# Nanobody variants against a Micromonospora zinc ribbon domain-containing protein

Target, the zinc ribbon domain-containing protein: MLRTLLWCGPCDLPMHPNPSRGQRTYKCGQGCRRGALPAEAVEAVTWTAAERRATLAAIRPPYRKSVLEQLLARVVVNSEAPDDLRFIWRT

Starting nanobody, numbered sequentially along the chain: QVQLVESGGGLVQPGGRLRLSCAASGFTDDILVRQWYRQSPGTERELVAAIANLDGLTDYGDSVKGRFTISRDNAKTTVYLEMNSLKPEDTATYYCSAIAISGEYWGRGTQVTVSS

A model of the two together, with the target as the first chain:
């Protein structure tokens, strides 16, 4: 869901999908984090933040990625905590 | 004033075609998704088709896949529903809707009747 949006704050680099033991995760391109961020947790925090800016109750799950790409320029990861995120909104 | 105006409904024989249009005007914020829903008397509204504003990703209700196509004009102000191989069970009031940042908006609906 966040492939084009998720950014490692400390390294100033994109984060990528990284499957680990059957779990979806995101990792920094330099590998600066010791563990991979759980994808579902980061995605849920991001969607909750988007719901505070727009009325999204009627958005069906397949559209979530497209809607987030319209609303956000970046999602910046500040730490290893999946809820420690900074959102850069397009407007 | 936000407006969504449907047109193109009518009476058609089984196997026929119709094209619905939904013109959007008066939006002052971004539209995220444009949709078609339908409702027959005594039933809940059901999704027919949707199109995401940014990348044009489409979705369809199971009962209309392969028969109906959602599209939009270049300016993205008008959304269309091309309906082919129409069946009596497609008889319903068809509503267009838009999900914008500010909320969900609905048109007044247009009647489609498929009967001999």

All structures and binding outcomes below were predicted computationally rather than measured.

## Leucine 54 to tyrosine

This CDR2 mutation was computed to be favorable, and the variant became the template, the best design so far and the basis for further mutations. Like leucine, tyrosine packed against target Glu69 and Gln70. Its broad ring and hydroxyl may have better suited this polar helix surface.

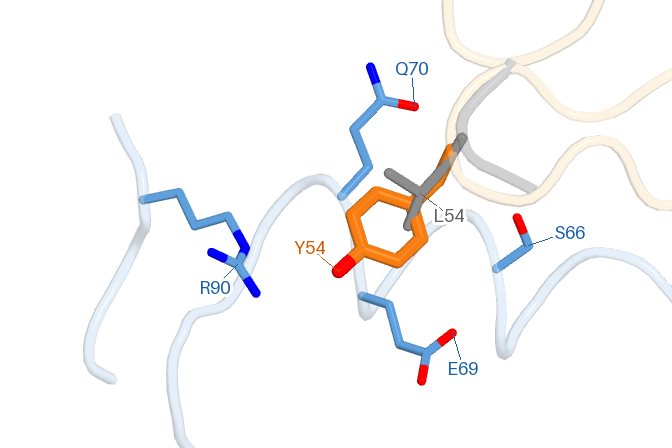
Leucine 54 to tyrosine near target Glu69 and Gln70, with the old side chain gray, the new one orange and target residues blue. In every panel, a dashed line is a polar contact in that particular model; the text counts only contacts that most of the models share.

## Leucine 32 to isoleucine, aspartate 59 to alanine, isoleucine 99 to leucine

This variant scored far below the template, and no reliable pose emerged. Binder Leu32 (CDR1) had packed against target Val67 and Gln70, and binder Ile99 (CDR3) against target Ala58 and Ile59. Binder Asp59 (CDR2) had formed a salt bridge with target Arg60, which alanine cannot do, although that loss was not tested alone.

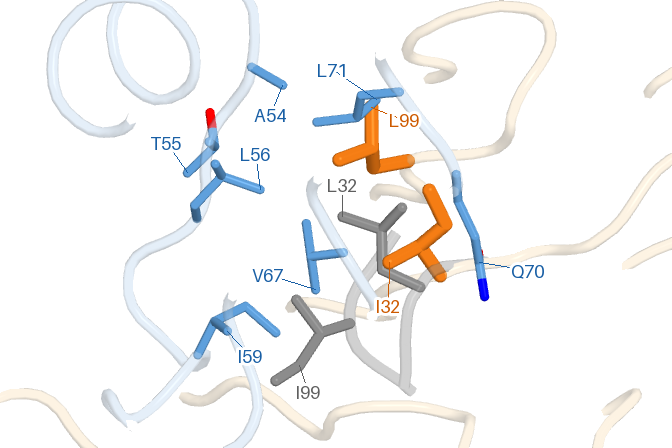
Leucine 32 to isoleucine and isoleucine 99 to leucine near target Ile59, Val67 and Gln70.

## Isoleucine 101 to phenylalanine

Predicted binding was much weaker with this CDR3 mutation. The ring retained packing against target Ala54 and Leu71, and the main-chain hydrogen bond to target Thr55 survived. However, binder Ala50 and Asp59 lost their backbone hydrogen bonds to target Tyr63, suggesting that in this template the added bulk shifted the nanobody.

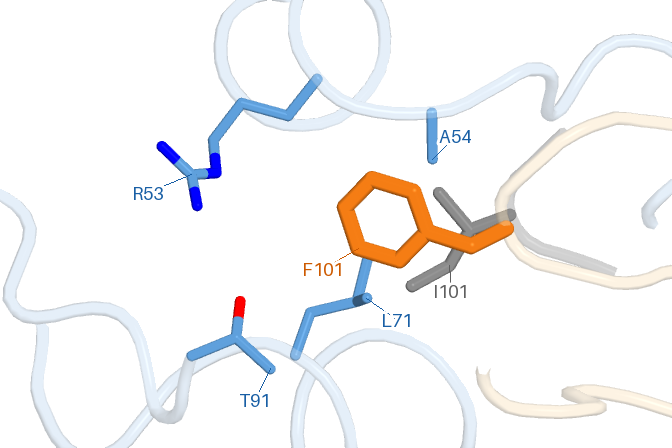
Isoleucine 101 to phenylalanine near target Ala54 and Leu71.

## Aspartate 55 to arginine, threonine 58 to isoleucine, aspartate 59 to glutamate

This CDR2 variant was inferior by the score. Binder Arg55 removed a like-charge pairing with target Glu69 but gave up a hydrogen bond to target Ser66. Binder Glu59 preserved the aspartate's contacts, and position 58 remained peripheral. Binder Val33 also lost its packing against target Ile59.

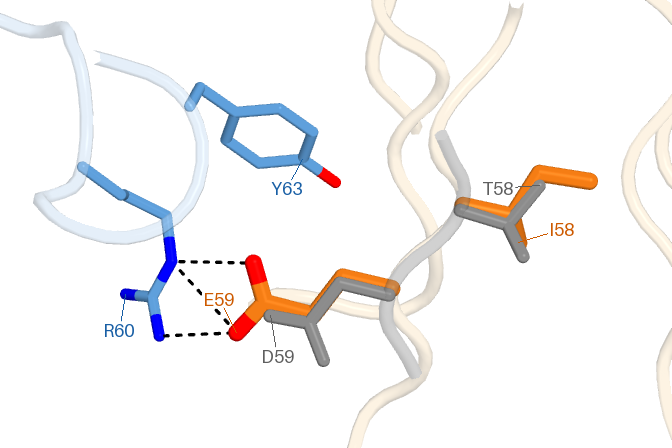
Aspartate 59 to glutamate and threonine 58 to isoleucine near target Arg60 and Tyr63.

## Alanine 52 to serine, tyrosine 54 to lysine, alanine 100 to histidine

By the model, this variant was far less likely to bind, and its placement was uncertain. Binder Ala52 had packed against target Tyr63, while Ala100 had only grazed target Thr55. A more polar residue at 52 and the loss of the ring at 54 may both have weakened CDR2 packing.

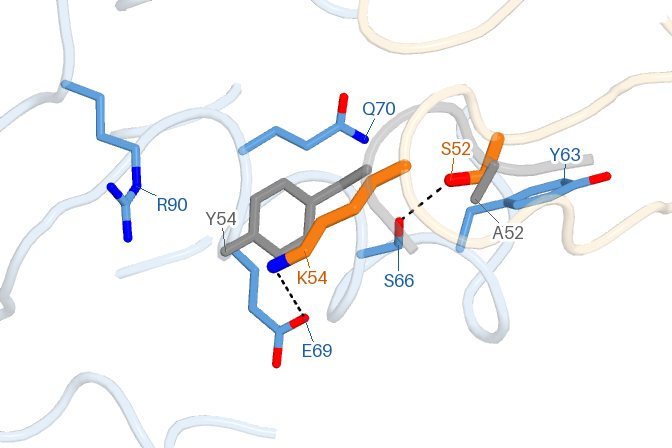
Tyrosine 54 to lysine and alanine 52 to serine near target Tyr63, Glu69 and Gln70.

## Tyrosine 54 to alanine, leucine 57 to arginine, serine 102 to glycine

The combination scored below the template. Binder Ala54 reached target Gln70 but not Glu69, binder Arg57 kept the leucine's packing against target Tyr63, and Gly102 lost a faint contact with target Thr55. Binder Asp55 gained packing against target Ser66, but both backbone hydrogen bonds to target Tyr63 disappeared.

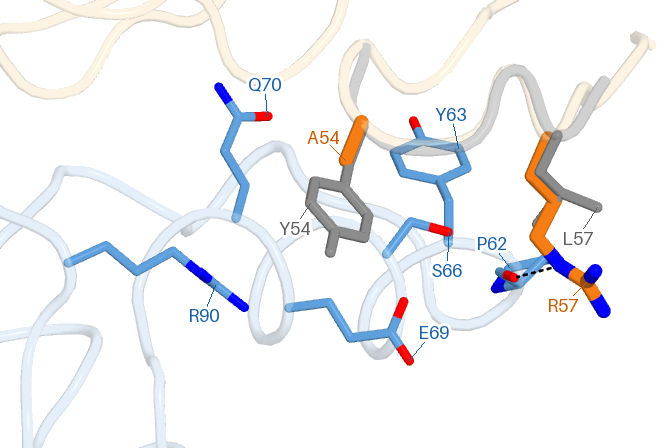
Tyrosine 54 to alanine and leucine 57 to arginine near target Tyr63, Glu69 and Gln70.

## Tyrosine 54 to leucine, leucine 57 to phenylalanine, aspartate 59 to tyrosine

These mutations were computed to be strongly unfavorable. Binder Phe57 added packing against target Pro62, but Leu54 did not reach target Glu69, and uncharged Tyr59 forfeited the salt bridge to target Arg60. Both backbone hydrogen bonds to target Tyr63 were lost, and binder Leu32 left target Val67. These losses probably outweighed the new packing.

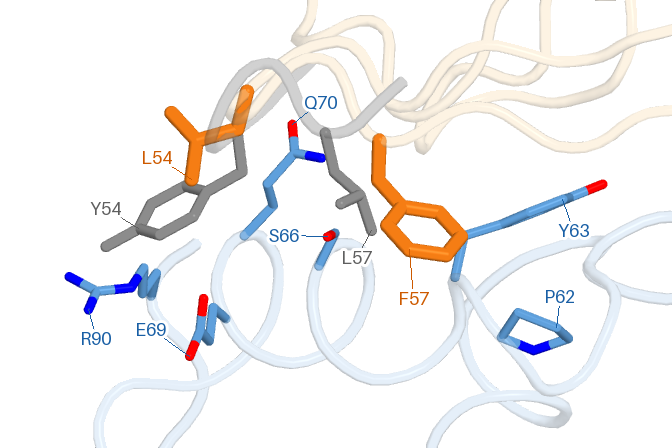
Tyrosine 54 to leucine and leucine 57 to phenylalanine near target Pro62, Tyr63 and Gln70.

## Leucine 57 to proline

The variant was greatly inferior by the score. Leucine had packed against target Tyr63, whereas the shorter proline only brushed target Tyr63 and Ser66. In this template, proline apparently could not supply the same nonpolar contact.

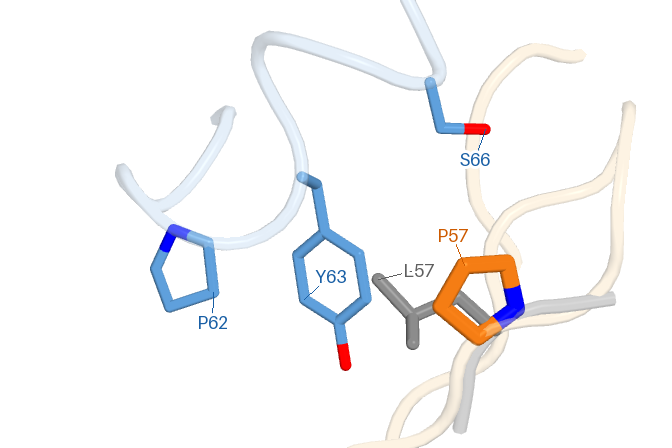
Leucine 57 to proline near target Pro62, Tyr63 and Ser66.

## Leucine 32 to threonine, isoleucine 51 to tryptophan, leucine 57 to methionine

Predicted binding was far weaker, and the complex could not be modelled with confidence. Threonine offered less nonpolar surface for target Val67 than leucine had. Binder Ile51 had scarcely met target Tyr63, so tryptophan may instead have disturbed the nanobody itself.

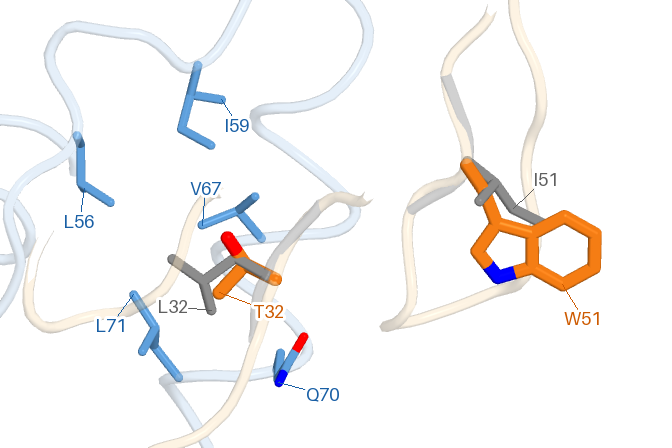
Leucine 32 to threonine and isoleucine 51 to tryptophan, overlaid on the template's pose near target Val67 and Gln70.

## Isoleucine 31 to leucine, alanine 52 to valine, tyrosine 54 to proline

This variant scored far below the template and lacked a dependable pose. Binder Ile31 had formed a backbone hydrogen bond with target Gln70. Valine may have crowded target Tyr63, while proline removed the aromatic ring and may have distorted CDR2.

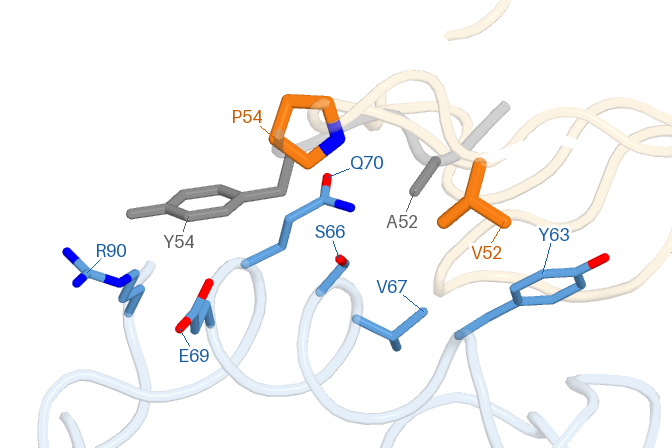
Tyrosine 54 to proline and alanine 52 to valine near target Tyr63, Glu69 and Gln70.

## Aspartate 30 to histidine, leucine 32 to methionine, asparagine 53 to leucine

The model made binding much less likely and gave no trustworthy arrangement. All three binder residues had met target Gln70, Asp30 only slightly. The loss could not be assigned to any one mutation.

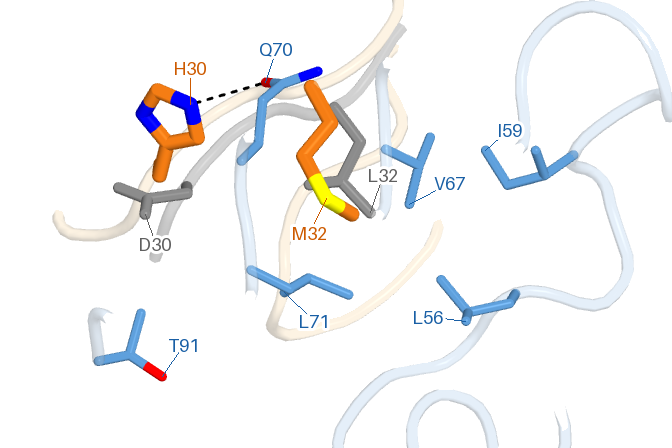
Leucine 32 to methionine and aspartate 30 to histidine near target Val67, Gln70 and Thr91.

## Tyrosine 54 to alanine

On its own, this mutation was computed to be unfavorable. Alanine kept the contact with target Gln70 but lost that with Glu69, supporting the inference that the ring's larger surface contributed here.

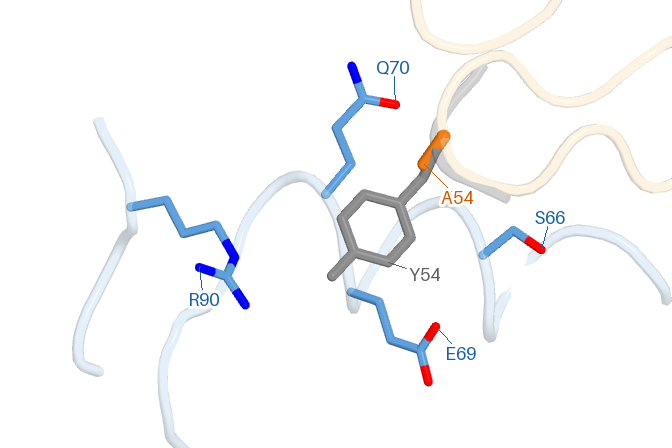
Tyrosine 54 to alanine near target Glu69 and Gln70.

## Tyrosine 54 to lysine, leucine 57 to tyrosine, isoleucine 99 to arginine

This variant was far inferior by the score, with no credible pose. All three mutations replaced packing residues. Arginine plausibly fitted poorly because it brought a charge to the nonpolar patch of target Ala58 and Ile59.

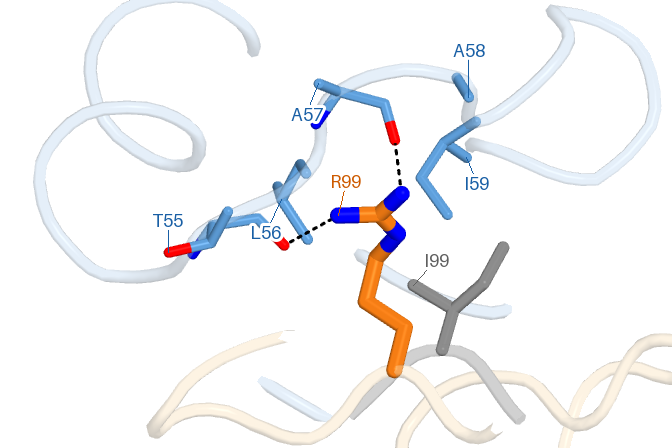
Isoleucine 99 to arginine near target Ala58 and Ile59.

## Glutamine 35 to arginine, tyrosine 54 to aspartate, leucine 57 to glutamate

Predicted binding was much weaker, and the pose was unresolved. Binder Gln35 had made no persistent target contact. The new carboxylates replaced packing side chains, and binder Asp54 may have been repelled by target Glu69.

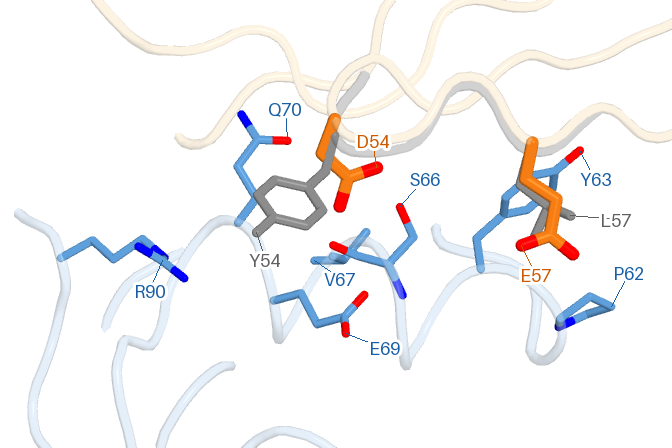
Tyrosine 54 to aspartate and leucine 57 to glutamate, overlaid on the template's pose near target Tyr63 and Glu69.

## Leucine 32 to phenylalanine, isoleucine 51 to arginine, leucine 57 to proline

This variant scored above the template and replaced it. Binder Phe32 kept target Val67 and Gln70 and also reached Ala54, Leu56, Ile59 and Leu71, apparently filling a hydrophobic hollow. Binder Arg51 remained peripheral, while Pro57, unfavorable alone, now packed against target Tyr63.

Binder Asp59 gained a hydrogen bond to target Tyr63, and binder Glu104 met target Ala58. Binder Val33, Leu47 and Tyr54 lost packing against target Ile59, Arg60 and Glu69, respectively. The wider reach of Phe32 was a plausible source of the gain, but it was not isolated.

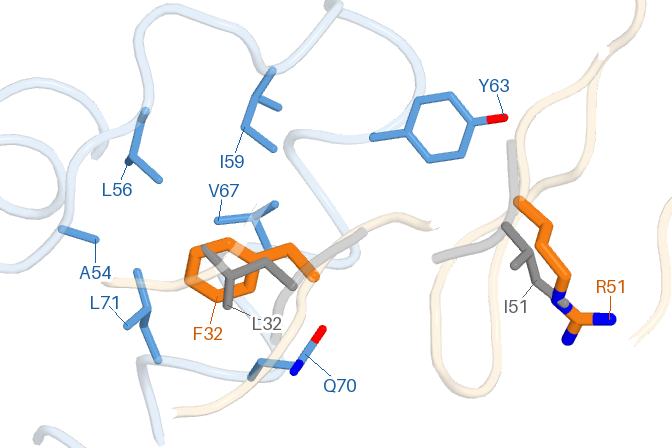
Leucine 32 to phenylalanine and isoleucine 51 to arginine near target Leu56, Tyr63, Val67 and Leu71.

## Serine 102 to threonine

The score was essentially unchanged, and the template was kept. Both side chains made only marginal contact with target Thr55, so the added methyl group probably had little to engage.

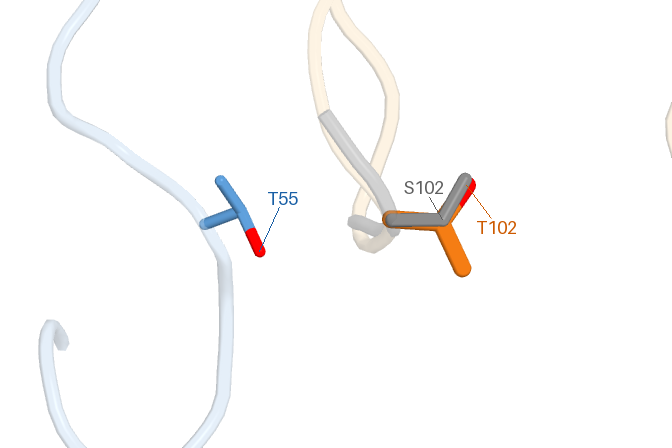
Serine 102 to threonine near target Thr55.

## Valine 33 to phenylalanine, alanine 50 to phenylalanine, alanine 100 to serine

By the model, this variant was much less likely to bind and could not be placed reliably. Binder Val33 and Ala50 had both packed against target Tyr63, and two added rings may have left it no room. Position 100 had been peripheral.

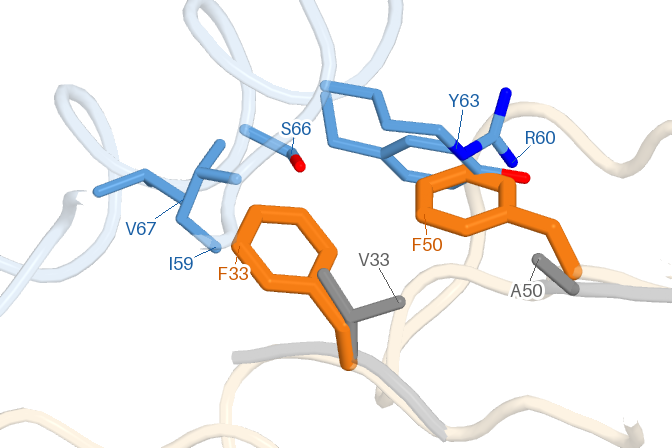
Valine 33 to phenylalanine and alanine 50 to phenylalanine, overlaid on the template's pose near target Arg60 and Tyr63.

## Aspartate 30 to glycine, alanine 50 to serine, tyrosine 54 to phenylalanine

These mutations were computed to be unfavorable. Binder Ser50 exchanged packing against target Tyr63 for hydrogen bonds to target Arg60 and Tyr63. Binder Phe54 still packed against target Gln70, but Gly30 lost its slight contact there. Binder Asp55 gained a backbone hydrogen bond to target Ser66, while binder Ile31 and Asp59 each lost one and Glu104 left target Ala58. The new polar contacts apparently did not compensate.

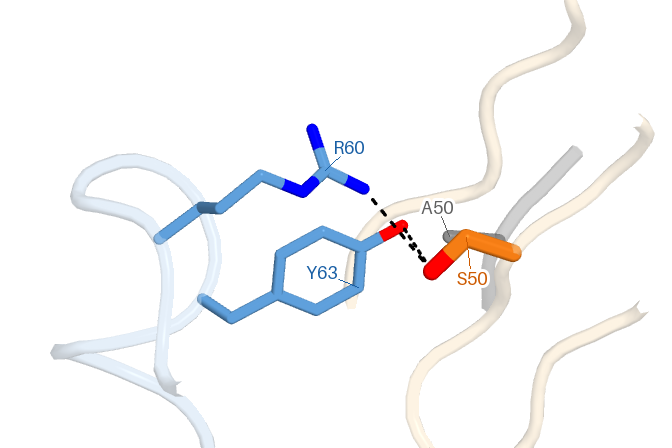
Alanine 50 to serine near target Arg60 and Tyr63.

## Aspartate 30 to isoleucine, isoleucine 101 to phenylalanine, serine 102 to threonine

This variant was superior by the score and became the template. Binder Ile30 packed against target Gln70, which aspartate had only skimmed. Binder Phe101 added target Arg53 and Leu71 to the Ala54 contact, and Thr102 stayed marginal. Binder Ile31 lost its backbone hydrogen bond to target Gln70, and Phe32 lost packing against target Ala54 and Ile59.

Unlike in its earlier test, Phe101 coexisted with both backbone hydrogen bonds to target Tyr63. Added packing at positions 30 and 101 may explain the gain, although neither was tested alone in this template.

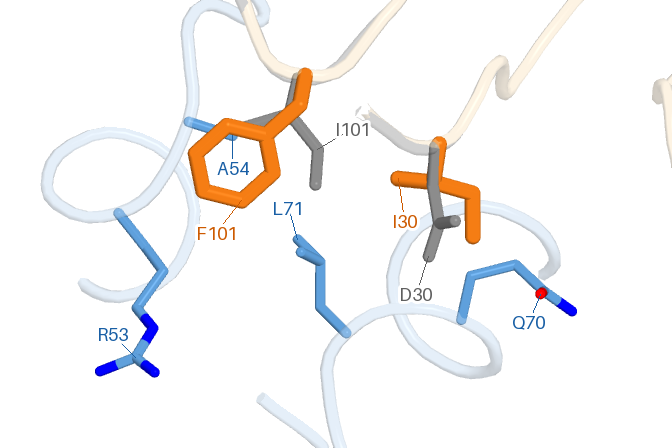
Isoleucine 101 to phenylalanine and aspartate 30 to isoleucine near target Arg53, Ala54, Gln70 and Leu71.

## The resulting design and the target's preferences

The last variant was the best overall, scoring far above the starting nanobody with a confidently predicted interface. It carried Ile30, Phe32, Arg51, Tyr54, Pro57, Phe101 and Thr102.

Final sequence: QVQLVESGGGLVQPGGRLRLSCAASGFTDIIFVRQWYRQSPGTERELVAARANYDGPTDYGDSVKGRFTISRDNAKTTVYLEMNSLKPEDTATYYCSAIAFTGEYWGRGTQVTVSS

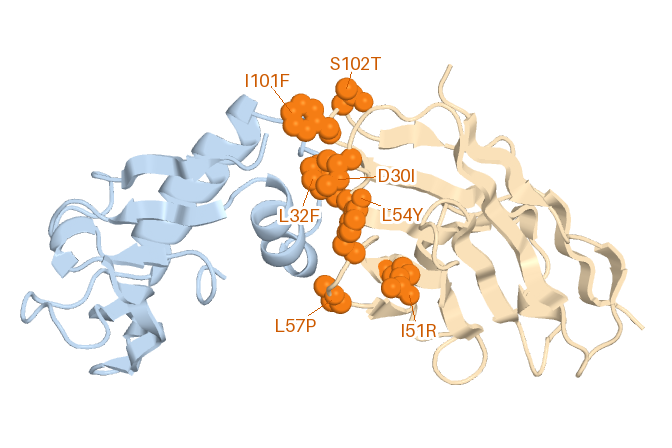
The final complex, with the target pale blue, the binder pale orange and side chains that differ from the start as orange spheres.

The predictions favored nonpolar coverage of the target's helices and intervening loop. Binder Phe32 covered target Leu56, Val67, Gln70 and Leu71, with binder Ile30 and Tyr54 also against target Gln70. Binder Ile99 covered target Ala58 and Ile59, and binder Phe101 lay against target Arg53, Ala54 and Leu71 while pairing its backbone with target Thr55.

Around target Tyr63, the predictions favored compact residues at binder positions 33, 50 and 52, a packing residue at 57, and aspartate at 59 to bridge to target Arg60. They disfavored trimming Tyr54 and, in combined variants, crowding target Tyr63, losing its backbone hydrogen bonds, removing the acid at 59, or placing charges at 54 or 99. Pro57 and Phe101 were each strongly unfavorable alone in an earlier template, so the predictions supported them only together with the accompanying mutations.